A nanobody against an Lrp/AsnC ligand binding domain

The target is an Lrp/AsnC ligand binding domain-containing protein from Chloroflexota, possibly just one domain of it. All structures and effects here come from computer prediction, not measurement.

Target sequence: MANKAYILVTTETALTQSVVKRLKEVHAVVDVHEVLGPYDIVVEIEAPTHEDLVAALRHDIRPIKGVTSTVTCTWL

Starting nanobody: QVQLVETGGGLVQPGGSLKLSCAASGSISNSLMLGWYRQAPGKQRELVATMLYDGEIHSEDSVKGRFTISRDNAKNTVYLQMNSLKPEDTAVYYCNALIPGERLHEYWGQGTQVTVSS

This is the structural model for those sequences.
Amino acid sequence: MANKAYILVTTETALTQSVVKRLKEVHAVVDVHEVLGPYDIVVEIEAPTHEDLVAALRHDIRPIKGVTSTVTCTWL
Amino acid sequence: QVQLVETGGGLVQPGGSLKLSCAASGSISNSLMLGWYRQAPGKQRELVATMLYDGEIHSEDSVKGRFTISRDNAKNTVYLQMNSLKPEDTAVYYCNALIPGERLHEYWGQGTQVTVSS
Repeated sequence: MANKAYILVTTETALTQSVVKRLKEVHAVVDVHEVLGPYDIVVEIEAPTHEDLVAALRHDIRPIKGVTSTVTCTWL
Repeated sequence: QVQLVETGGGLVQPGGSLKLSCAASGSISNSLMLGWYRQAPGKQRELVATMLYDGEIHSEDSVKGRFTISRDNAKNTVYLQMNSLKPEDTAVYYCNALIPGERLHEYWGQGTQVTVSS
């Protein structure tokens, strides 16, 4: 059963477009939306398990050059 | 598919108040971001106030203390109470919702004009 999460991303001002490009290369990322604020990008991720979602965030998303913060949206 | 319709715009004197409404044709209760943006002539569309999925509110500094966002999920409606209006608040105000589904969908209303002039 696939797990889904949404990540709210802020970027360094000059790097938003390069972050968008890099995000589209991440296996777990299924959609990337540039938004007008208060965040710069909203990312939809899917993975087989919750642990895989956390790993994608920590290893594939947060390290992207230009990402300054992330907030994970969770629904209960 | 969700349609957003803004109402409540108009002409008002400086110092006056208006309350904008945005009626949605479907549920907005699970919106990731829900709120208001504005665009003055010759300027870029900018954030006014938005409510996140967890209820956190973000607003532009120039409107803090003057504008209040709220919503009524039973009516699928989001509101913007605008007090102490200034000429620089003159703009078209747009409702926006970012809603999860099979894919993340962004919806915009057609906008309502607010004009603040003596």

Numbering is sequential along each chain, not by an antibody scheme. The binder's Leu32 (CDR1), Tyr53 (CDR2) and Pro100, Leu98 and Leu104 (CDR3) cover a largely hydrophobic target face that includes Tyr6, His33, Val42, Cys73 and Trp75. Binder Met33, Thr50, His58 and framework residues Tyr37, Arg45, Leu47 and Trp108 surround the target loop from Leu36 to Pro38. Each mutant is made from, and compared with, the best design so far, called the incumbent.

What affinity change is expected from Met33 to Tyr, Tyr53 to Asp, Pro100 to Ile and Glu102 to Tyr?

Result: A large decrease. Tyr33 reaches more of the target, but Asp53 loses target Trp75 and the hydrogen bond to Thr72's backbone. A charge probably suits this hydrophobic patch poorly, though weakened framework packing on target Leu36 may also matter.

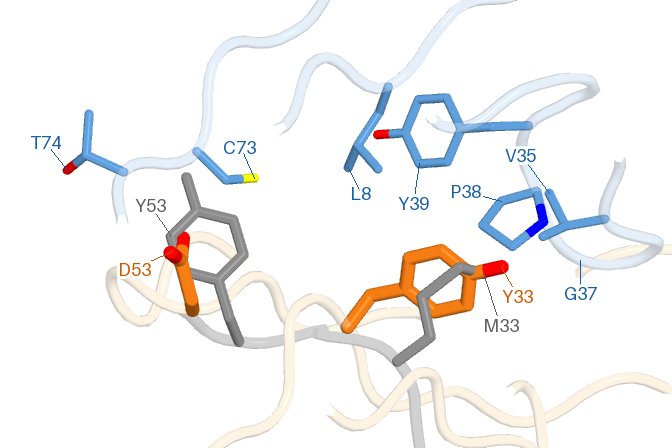
Met33 to Tyr and Tyr53 to Asp near target Pro38, Tyr39 and Cys73, with old side chains gray, new ones orange and target residues blue. Each close-up shows one of several predicted models, with close polar atoms joined by dashes; the discussion ignores those that don't recur across predictions.

Weaker or stronger: the binder with Tyr53 to Arg and Pro100 to Ala?

Result: Predicted weaker. Arg53 keeps target Trp75 but loses Cys73 and Thr72, while Ala100 only grazes target Tyr6. Both substitutions remove a ring from the hydrophobic face.

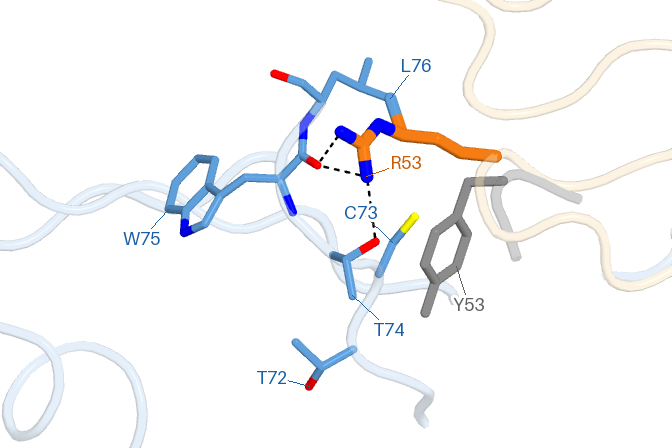
Tyr53 to Arg beside target Thr72, Cys73 and Trp75.

How should Leu32 to Tyr with Tyr53 to His rank in predicted binding?

Result: Far below the incumbent. The mutant cannot be placed reliably on the target, so there are no new contacts to interpret. Leu32 fits among target Tyr6, Cys73 and Trp75, where a ring may be too bulky.

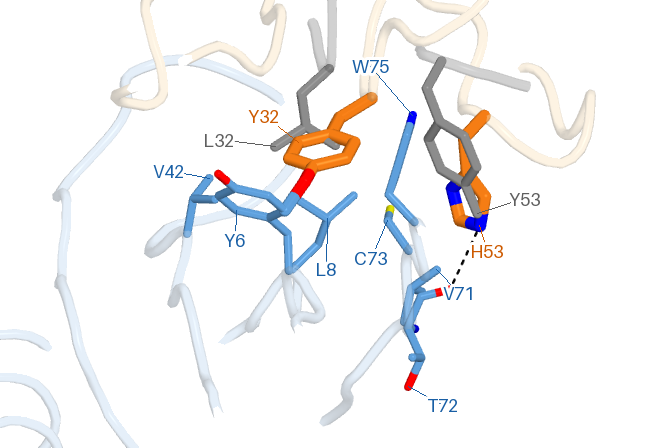
Leu32 to Tyr and Tyr53 to His near target Tyr6, Cys73 and Trp75.

Which way would Leu98 to Met, Pro100 to Leu, Arg103 to Asn and Leu104 to Tyr move modelled binding?

Result: Downward. Met98 trades target Val42 for Val35, and Tyr104 loses target Tyr6 and the backbone hydrogen bond to His33. Leu100's extra contact with target Leu76 apparently does not compensate.

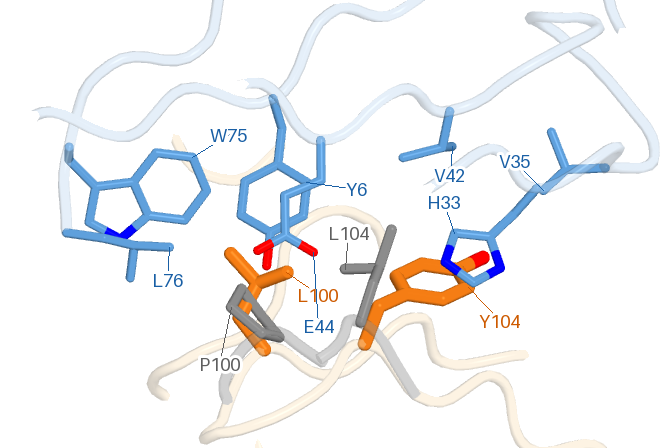
Leu104 to Tyr and Pro100 to Leu near target Tyr6, His33 and Trp75.

True or false: Leu32 to Trp with Glu102 to Gln is predicted to bind less tightly than the incumbent.

Result: True, by a wide margin. Again no dependable binding arrangement emerges. Glu102 hardly meets the target, so suspicion falls on a second large ring at position 32.

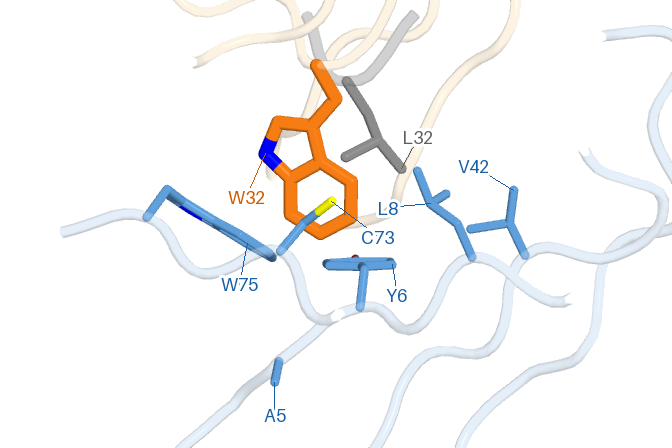
Leu32 to Trp among target Tyr6, Leu8, Cys73 and Trp75.

What is the expected affinity change for Pro100 to Gly with Glu102 to Leu?

Result: None to speak of, and the incumbent stays. Gly100 gives up packing on target Tyr6 and Trp75, while Leu102's backbone bonds to target Lys4 and Arg103 gains target Val30. These may cancel out. Proline is evidently dispensable here, hinting that Arg53 caused the earlier loss beside Ala100.

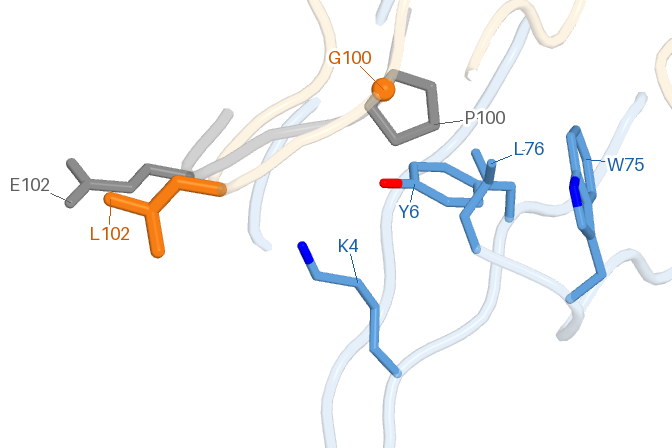
Pro100 to Gly and Glu102 to Leu near target Lys4, Tyr6 and Trp75.

Weaker or stronger: the binder with Ser31 to Thr and Leu98 to Phe?

Result: Predicted stronger, and both substitutions are carried forward. Phe98 leaves target Val42 to lie against His33 and Val35, a surface that plausibly suits a broad ring. Thr31 only brushes target Trp75, making Phe98 the likelier contributor, though neither is tested alone. Binder Met33, Leu47 and Leu52 also gain contacts along the target loop.

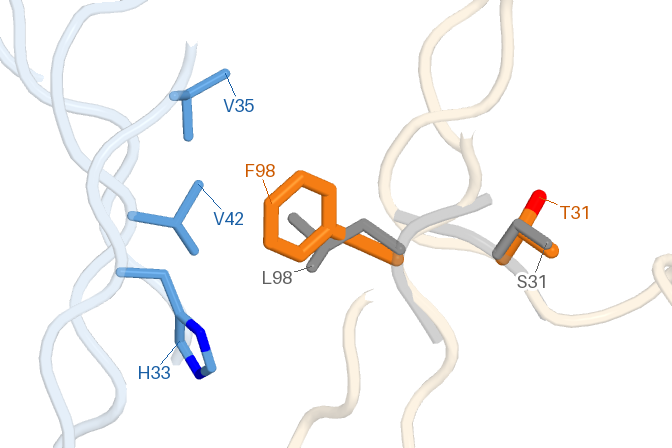
Leu98 to Phe and Ser31 to Thr, with target His33, Val35 and Val42.

How should Thr31 to Gln with Tyr53 to Met rank in predicted binding?

Result: Below the incumbent. Gln31 makes no lasting contact, and Met53 abandons target Cys73 and Trp75, merely skimming Thr74. Binder Leu32 loses packing too. Hydrophobicity without a ring seems insufficient at position 53.

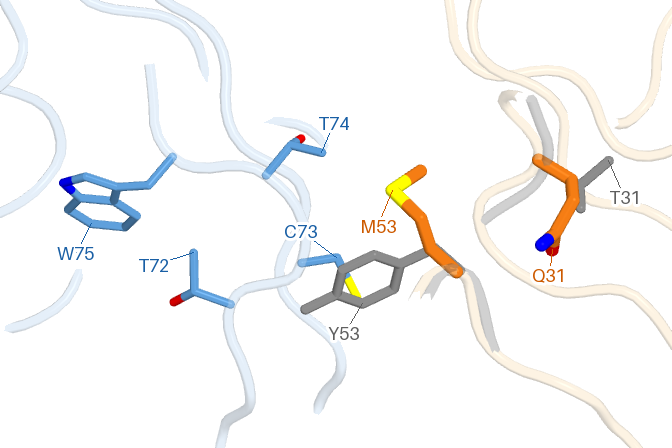
Tyr53 to Met and Thr31 to Gln, with target Cys73, Thr74 and Trp75.

In what direction would Gly101 to Tyr with Leu104 to Phe move modelled binding?

Result: Downward. Tyr101 adds hydrogen bonds to target Tyr6 and Leu76, but Phe104 disengages, forfeiting packing on target Tyr6 and Val42 and backbone bonds to His33 and Glu44. The new bonds seem a poor exchange for that anchor.

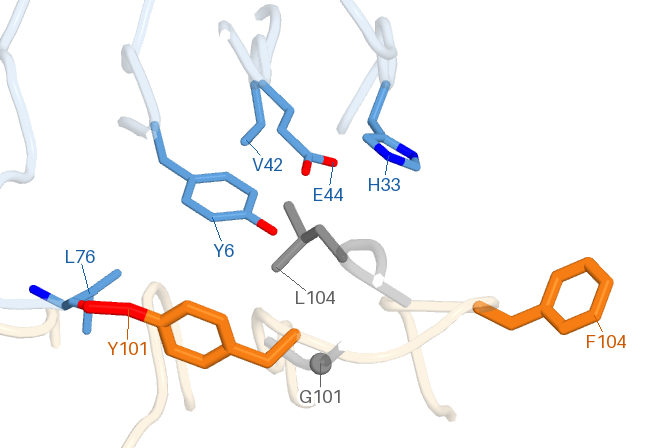
Gly101 to Tyr and Leu104 to Phe near target Tyr6, Val42 and Leu76.

True or false: Thr31 to Phe, Leu32 to Phe, Met33 to Leu and Leu104 to Ser together lower predicted affinity.

Result: True, greatly. The binder shifts on the target. Phe32 loses target Val42 and Trp75, Leu33 swaps target Val35 and Pro38 for Tyr39, and neither Phe31 nor Ser104 holds a contact. Several hydrophobic supports weaken at once.

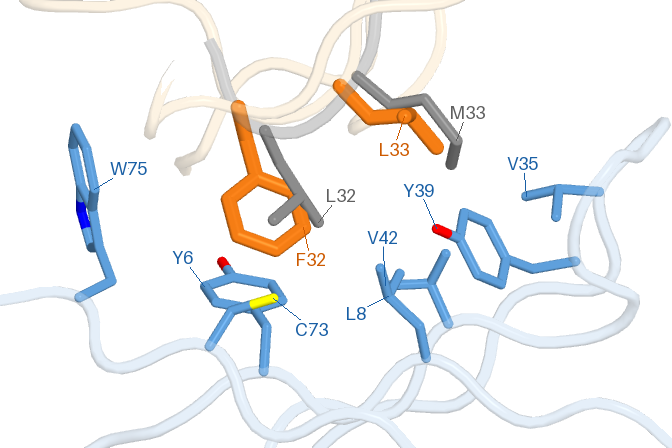
Leu32 to Phe and Met33 to Leu near target Tyr6, Leu8 and Tyr39.

What affinity change is expected from Thr31 to Ser, Asp54 to Asn, Phe98 to Leu and Glu102 to Arg?

Result: A decrease. This undoes both retained substitutions, and Leu98 lets go of target Val35, consistent with a ring helping there. Arg102 also loses the backbone bond to target Lys4, while position 54 stays out of contact.

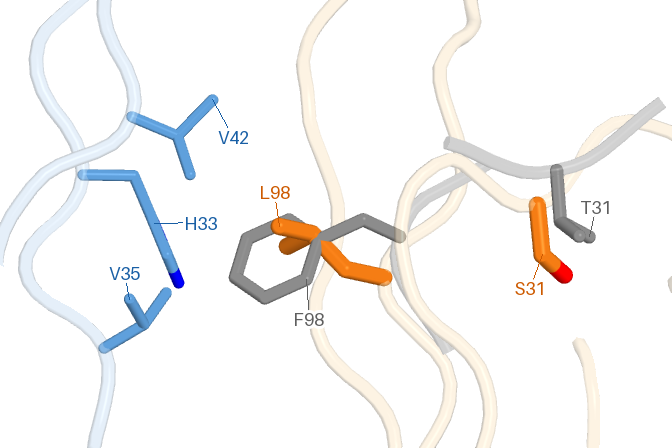
Phe98 to Leu and Thr31 to Ser, with target His33, Val35 and Val42.

Weaker or stronger: the binder with Leu32 to Pro and Leu104 to Val?

Result: Predicted much weaker. Pro32 retains only target Tyr6, losing Leu8, Val42, Cys73 and Trp75, and may distort CDR1. The shorter Val104 keeps target Tyr6 and Glu44 but misses Val42 and His33.

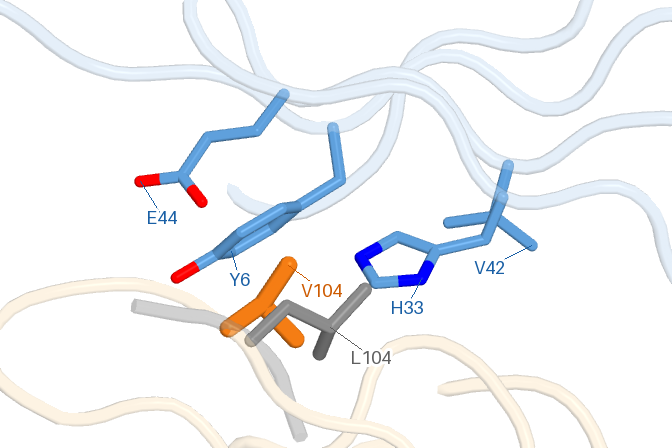
Leu104 to Val beside target Tyr6, His33, Val42 and Glu44.

How should Leu52 to Trp with Tyr53 to Ser rank in predicted binding?

Result: Far below the incumbent. Trp52 adds target Leu8, but Ser53 loses target Cys73, and binder Arg103's salt bridge to target Glu46 disappears. Bulk next door apparently cannot replace the ring at 53.

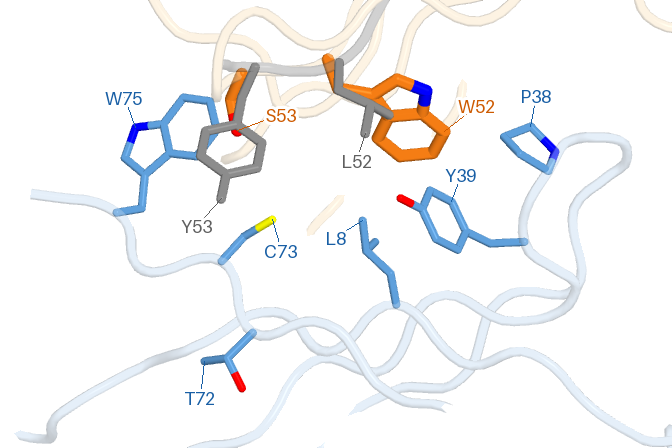
Tyr53 to Ser and Leu52 to Trp near target Leu8, Tyr39 and Trp75.

Which way would Asn30 to Val, Gly101 to Arg, Arg103 to Tyr and Leu104 to Lys move modelled binding?

Result: Sharply downward. The binder repositions, and of the new residues only Arg101 holds a contact, with target Trp75. Asn30's hydrogen bond to that tryptophan, Arg103's salt bridge and Leu104's packing all vanish. Lysine is probably ill suited to leucine's hydrophobic seat.

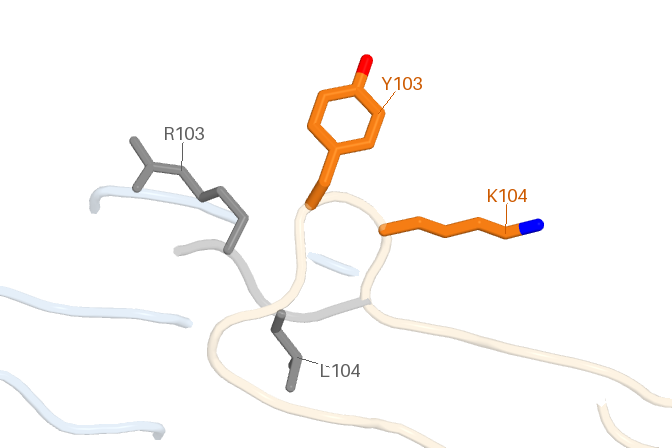
Leu104 to Lys and Arg103 to Tyr, with the old binder overlaid on the new pose and no target residue near enough to draw.

True or false: Leu32 to Phe with Arg103 to Glu is predicted to bind less tightly than the incumbent.

Result: True, far less tightly. Phe32 touches the same residues as leucine, so its contacts explain nothing. Glu103 loses target Val30 and the Glu46 salt bridge and sits near target Asp31, where repulsion is a plausible cost.

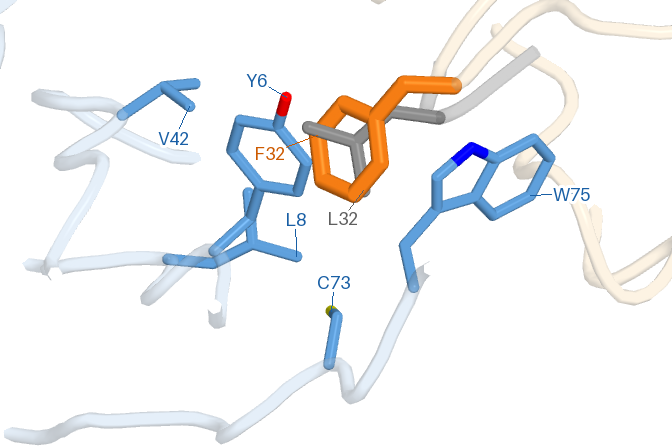
Leu32 to Phe among target Tyr6, Leu8, Val42, Cys73 and Trp75.

What affinity change is expected from Leu32 to Ile, Leu52 to Asn, Phe98 to Tyr and Leu104 to Phe?

Result: A large decrease. Ile32 keeps just target Tyr6 and Leu8, Tyr98 loses target His33, and Phe104 packs but lacks leucine's backbone bonds. Asn52 hydrogen bonds to target Tyr39 instead of packing against it. No single cause stands out.

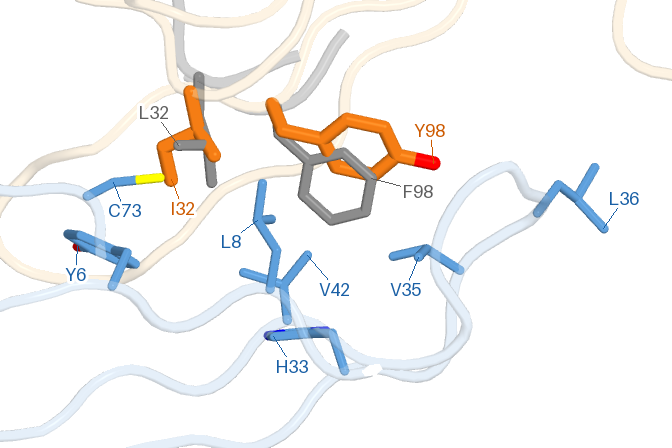
Leu32 to Ile and Phe98 to Tyr near target Tyr6, Leu8, His33 and Val35.

Weaker or stronger: the binder with Asn30 to Ser, Leu32 to Val, Thr50 to Ala and Phe98 to Trp?

Result: Predicted stronger, and all four are carried forward. Trp98 spans target His33, Val35 and Val42. Val32 keeps target Tyr6, Leu8 and Trp75 but releases Val42 and Cys73, so the larger and smaller side chains may complement each other. Ala50 stays on target Pro38, Ser30 gives up the hydrogen bond to target Trp75, and binder Tyr53 gains target Val71 and Thr72. The credit cannot be divided.

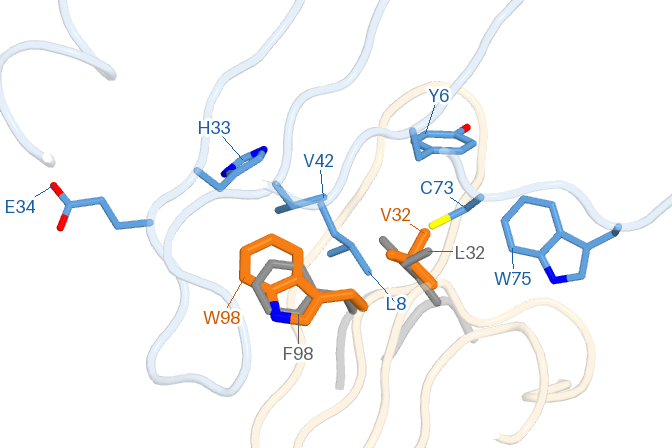
Leu32 to Val and Phe98 to Trp near target Tyr6, Leu8, His33 and Val42.

How should Pro100 to Leu with Gly101 to Ser rank in predicted binding?

Result: Below the incumbent. Leu100 preserves packing on target Tyr6 and Trp75, but the backbones at binder positions 101 and 102 both lose their bonds to target Lys4. The proline and glycine pair may help shape this turn.

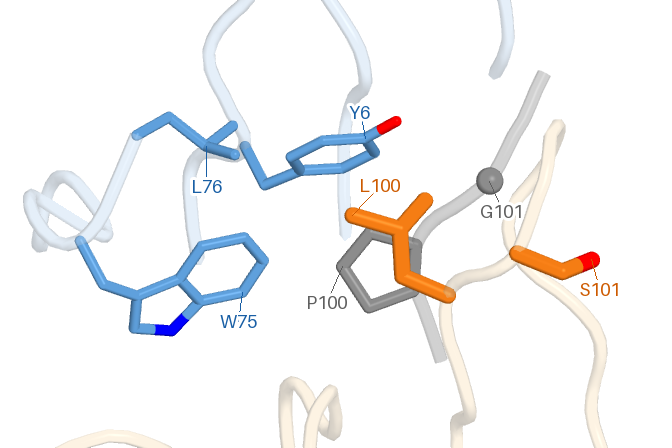
Pro100 to Leu and Gly101 to Ser near target Tyr6, Trp75 and Leu76.

In what direction would Leu52 to Ile with Tyr53 to Phe move modelled binding?

Result: Upward, and both are kept. Ile52 moves from target Tyr39 to Leu8. Phe53 loses the hydrogen bond to target Thr72 and contact with Thr74 and Trp75, but packs against Leu8, Val71, Thr72 and Cys73. The ring therefore seems to matter more than the hydroxyl. Binder Ser30 settles against target Trp75, and binder His58 picks up target Tyr39.

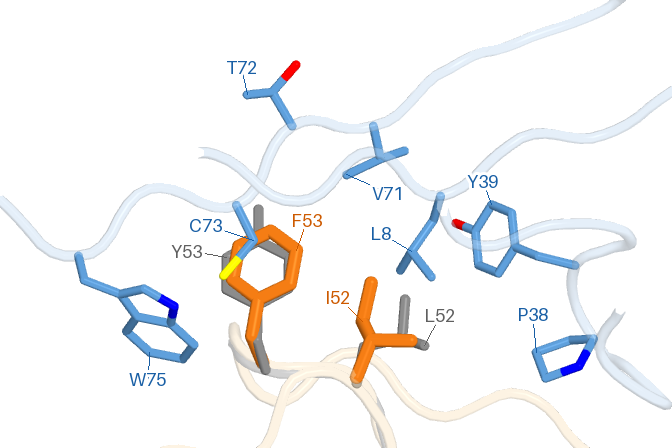
Tyr53 to Phe and Leu52 to Ile near target Leu8, Val71 and Cys73.

This last mutant is the best overall, with a confidently modelled interface and predicted binding far above the start. It carries Asn30 to Ser, Ser31 to Thr, Leu32 to Val, Thr50 to Ala, Leu52 to Ile, Tyr53 to Phe and Leu98 to Trp.

Final nanobody: QVQLVETGGGLVQPGGSLKLSCAASGSISSTVMLGWYRQAPGKQRELVAAMIFDGEIHSEDSVKGRFTISRDNAKNTVYLQMNSLKPEDTAVYYCNAWIPGERLHEYWGQGTQVTVSS

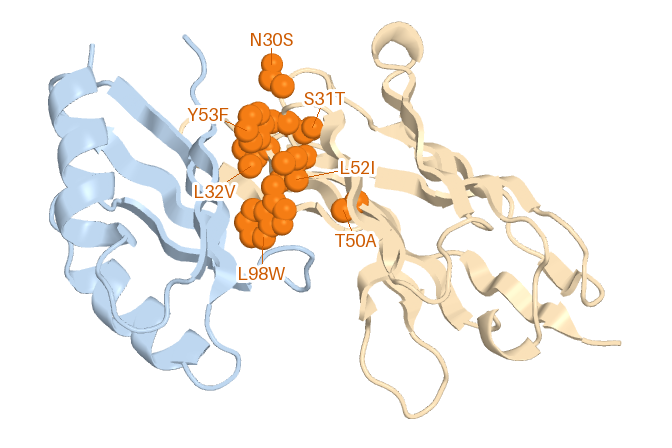
The final complex, with the target pale blue, the binder pale orange and side chains that differ from the start as orange spheres.

What does this target want from a binder? The predictions favor well-fitted hydrophobic coverage of its strands, although every substitution was tested in company. They favor Trp or Phe at binder position 98 against target His33 and Val35, Phe or Tyr at 53 against target Cys73, Val or Leu at 32 against target Tyr6 and Leu8, and Ile or Leu at 52. They also favor keeping Leu104 on target Tyr6 and Val42, Arg103 near target Glu46, a CDR3 backbone that reaches target Lys4, and the framework's grip on target Leu36 to Pro38. They disfavor aromatic rings or proline at 32, charged, small or flexible side chains at 53, a negative charge at 103, and every replacement tried for Leu104.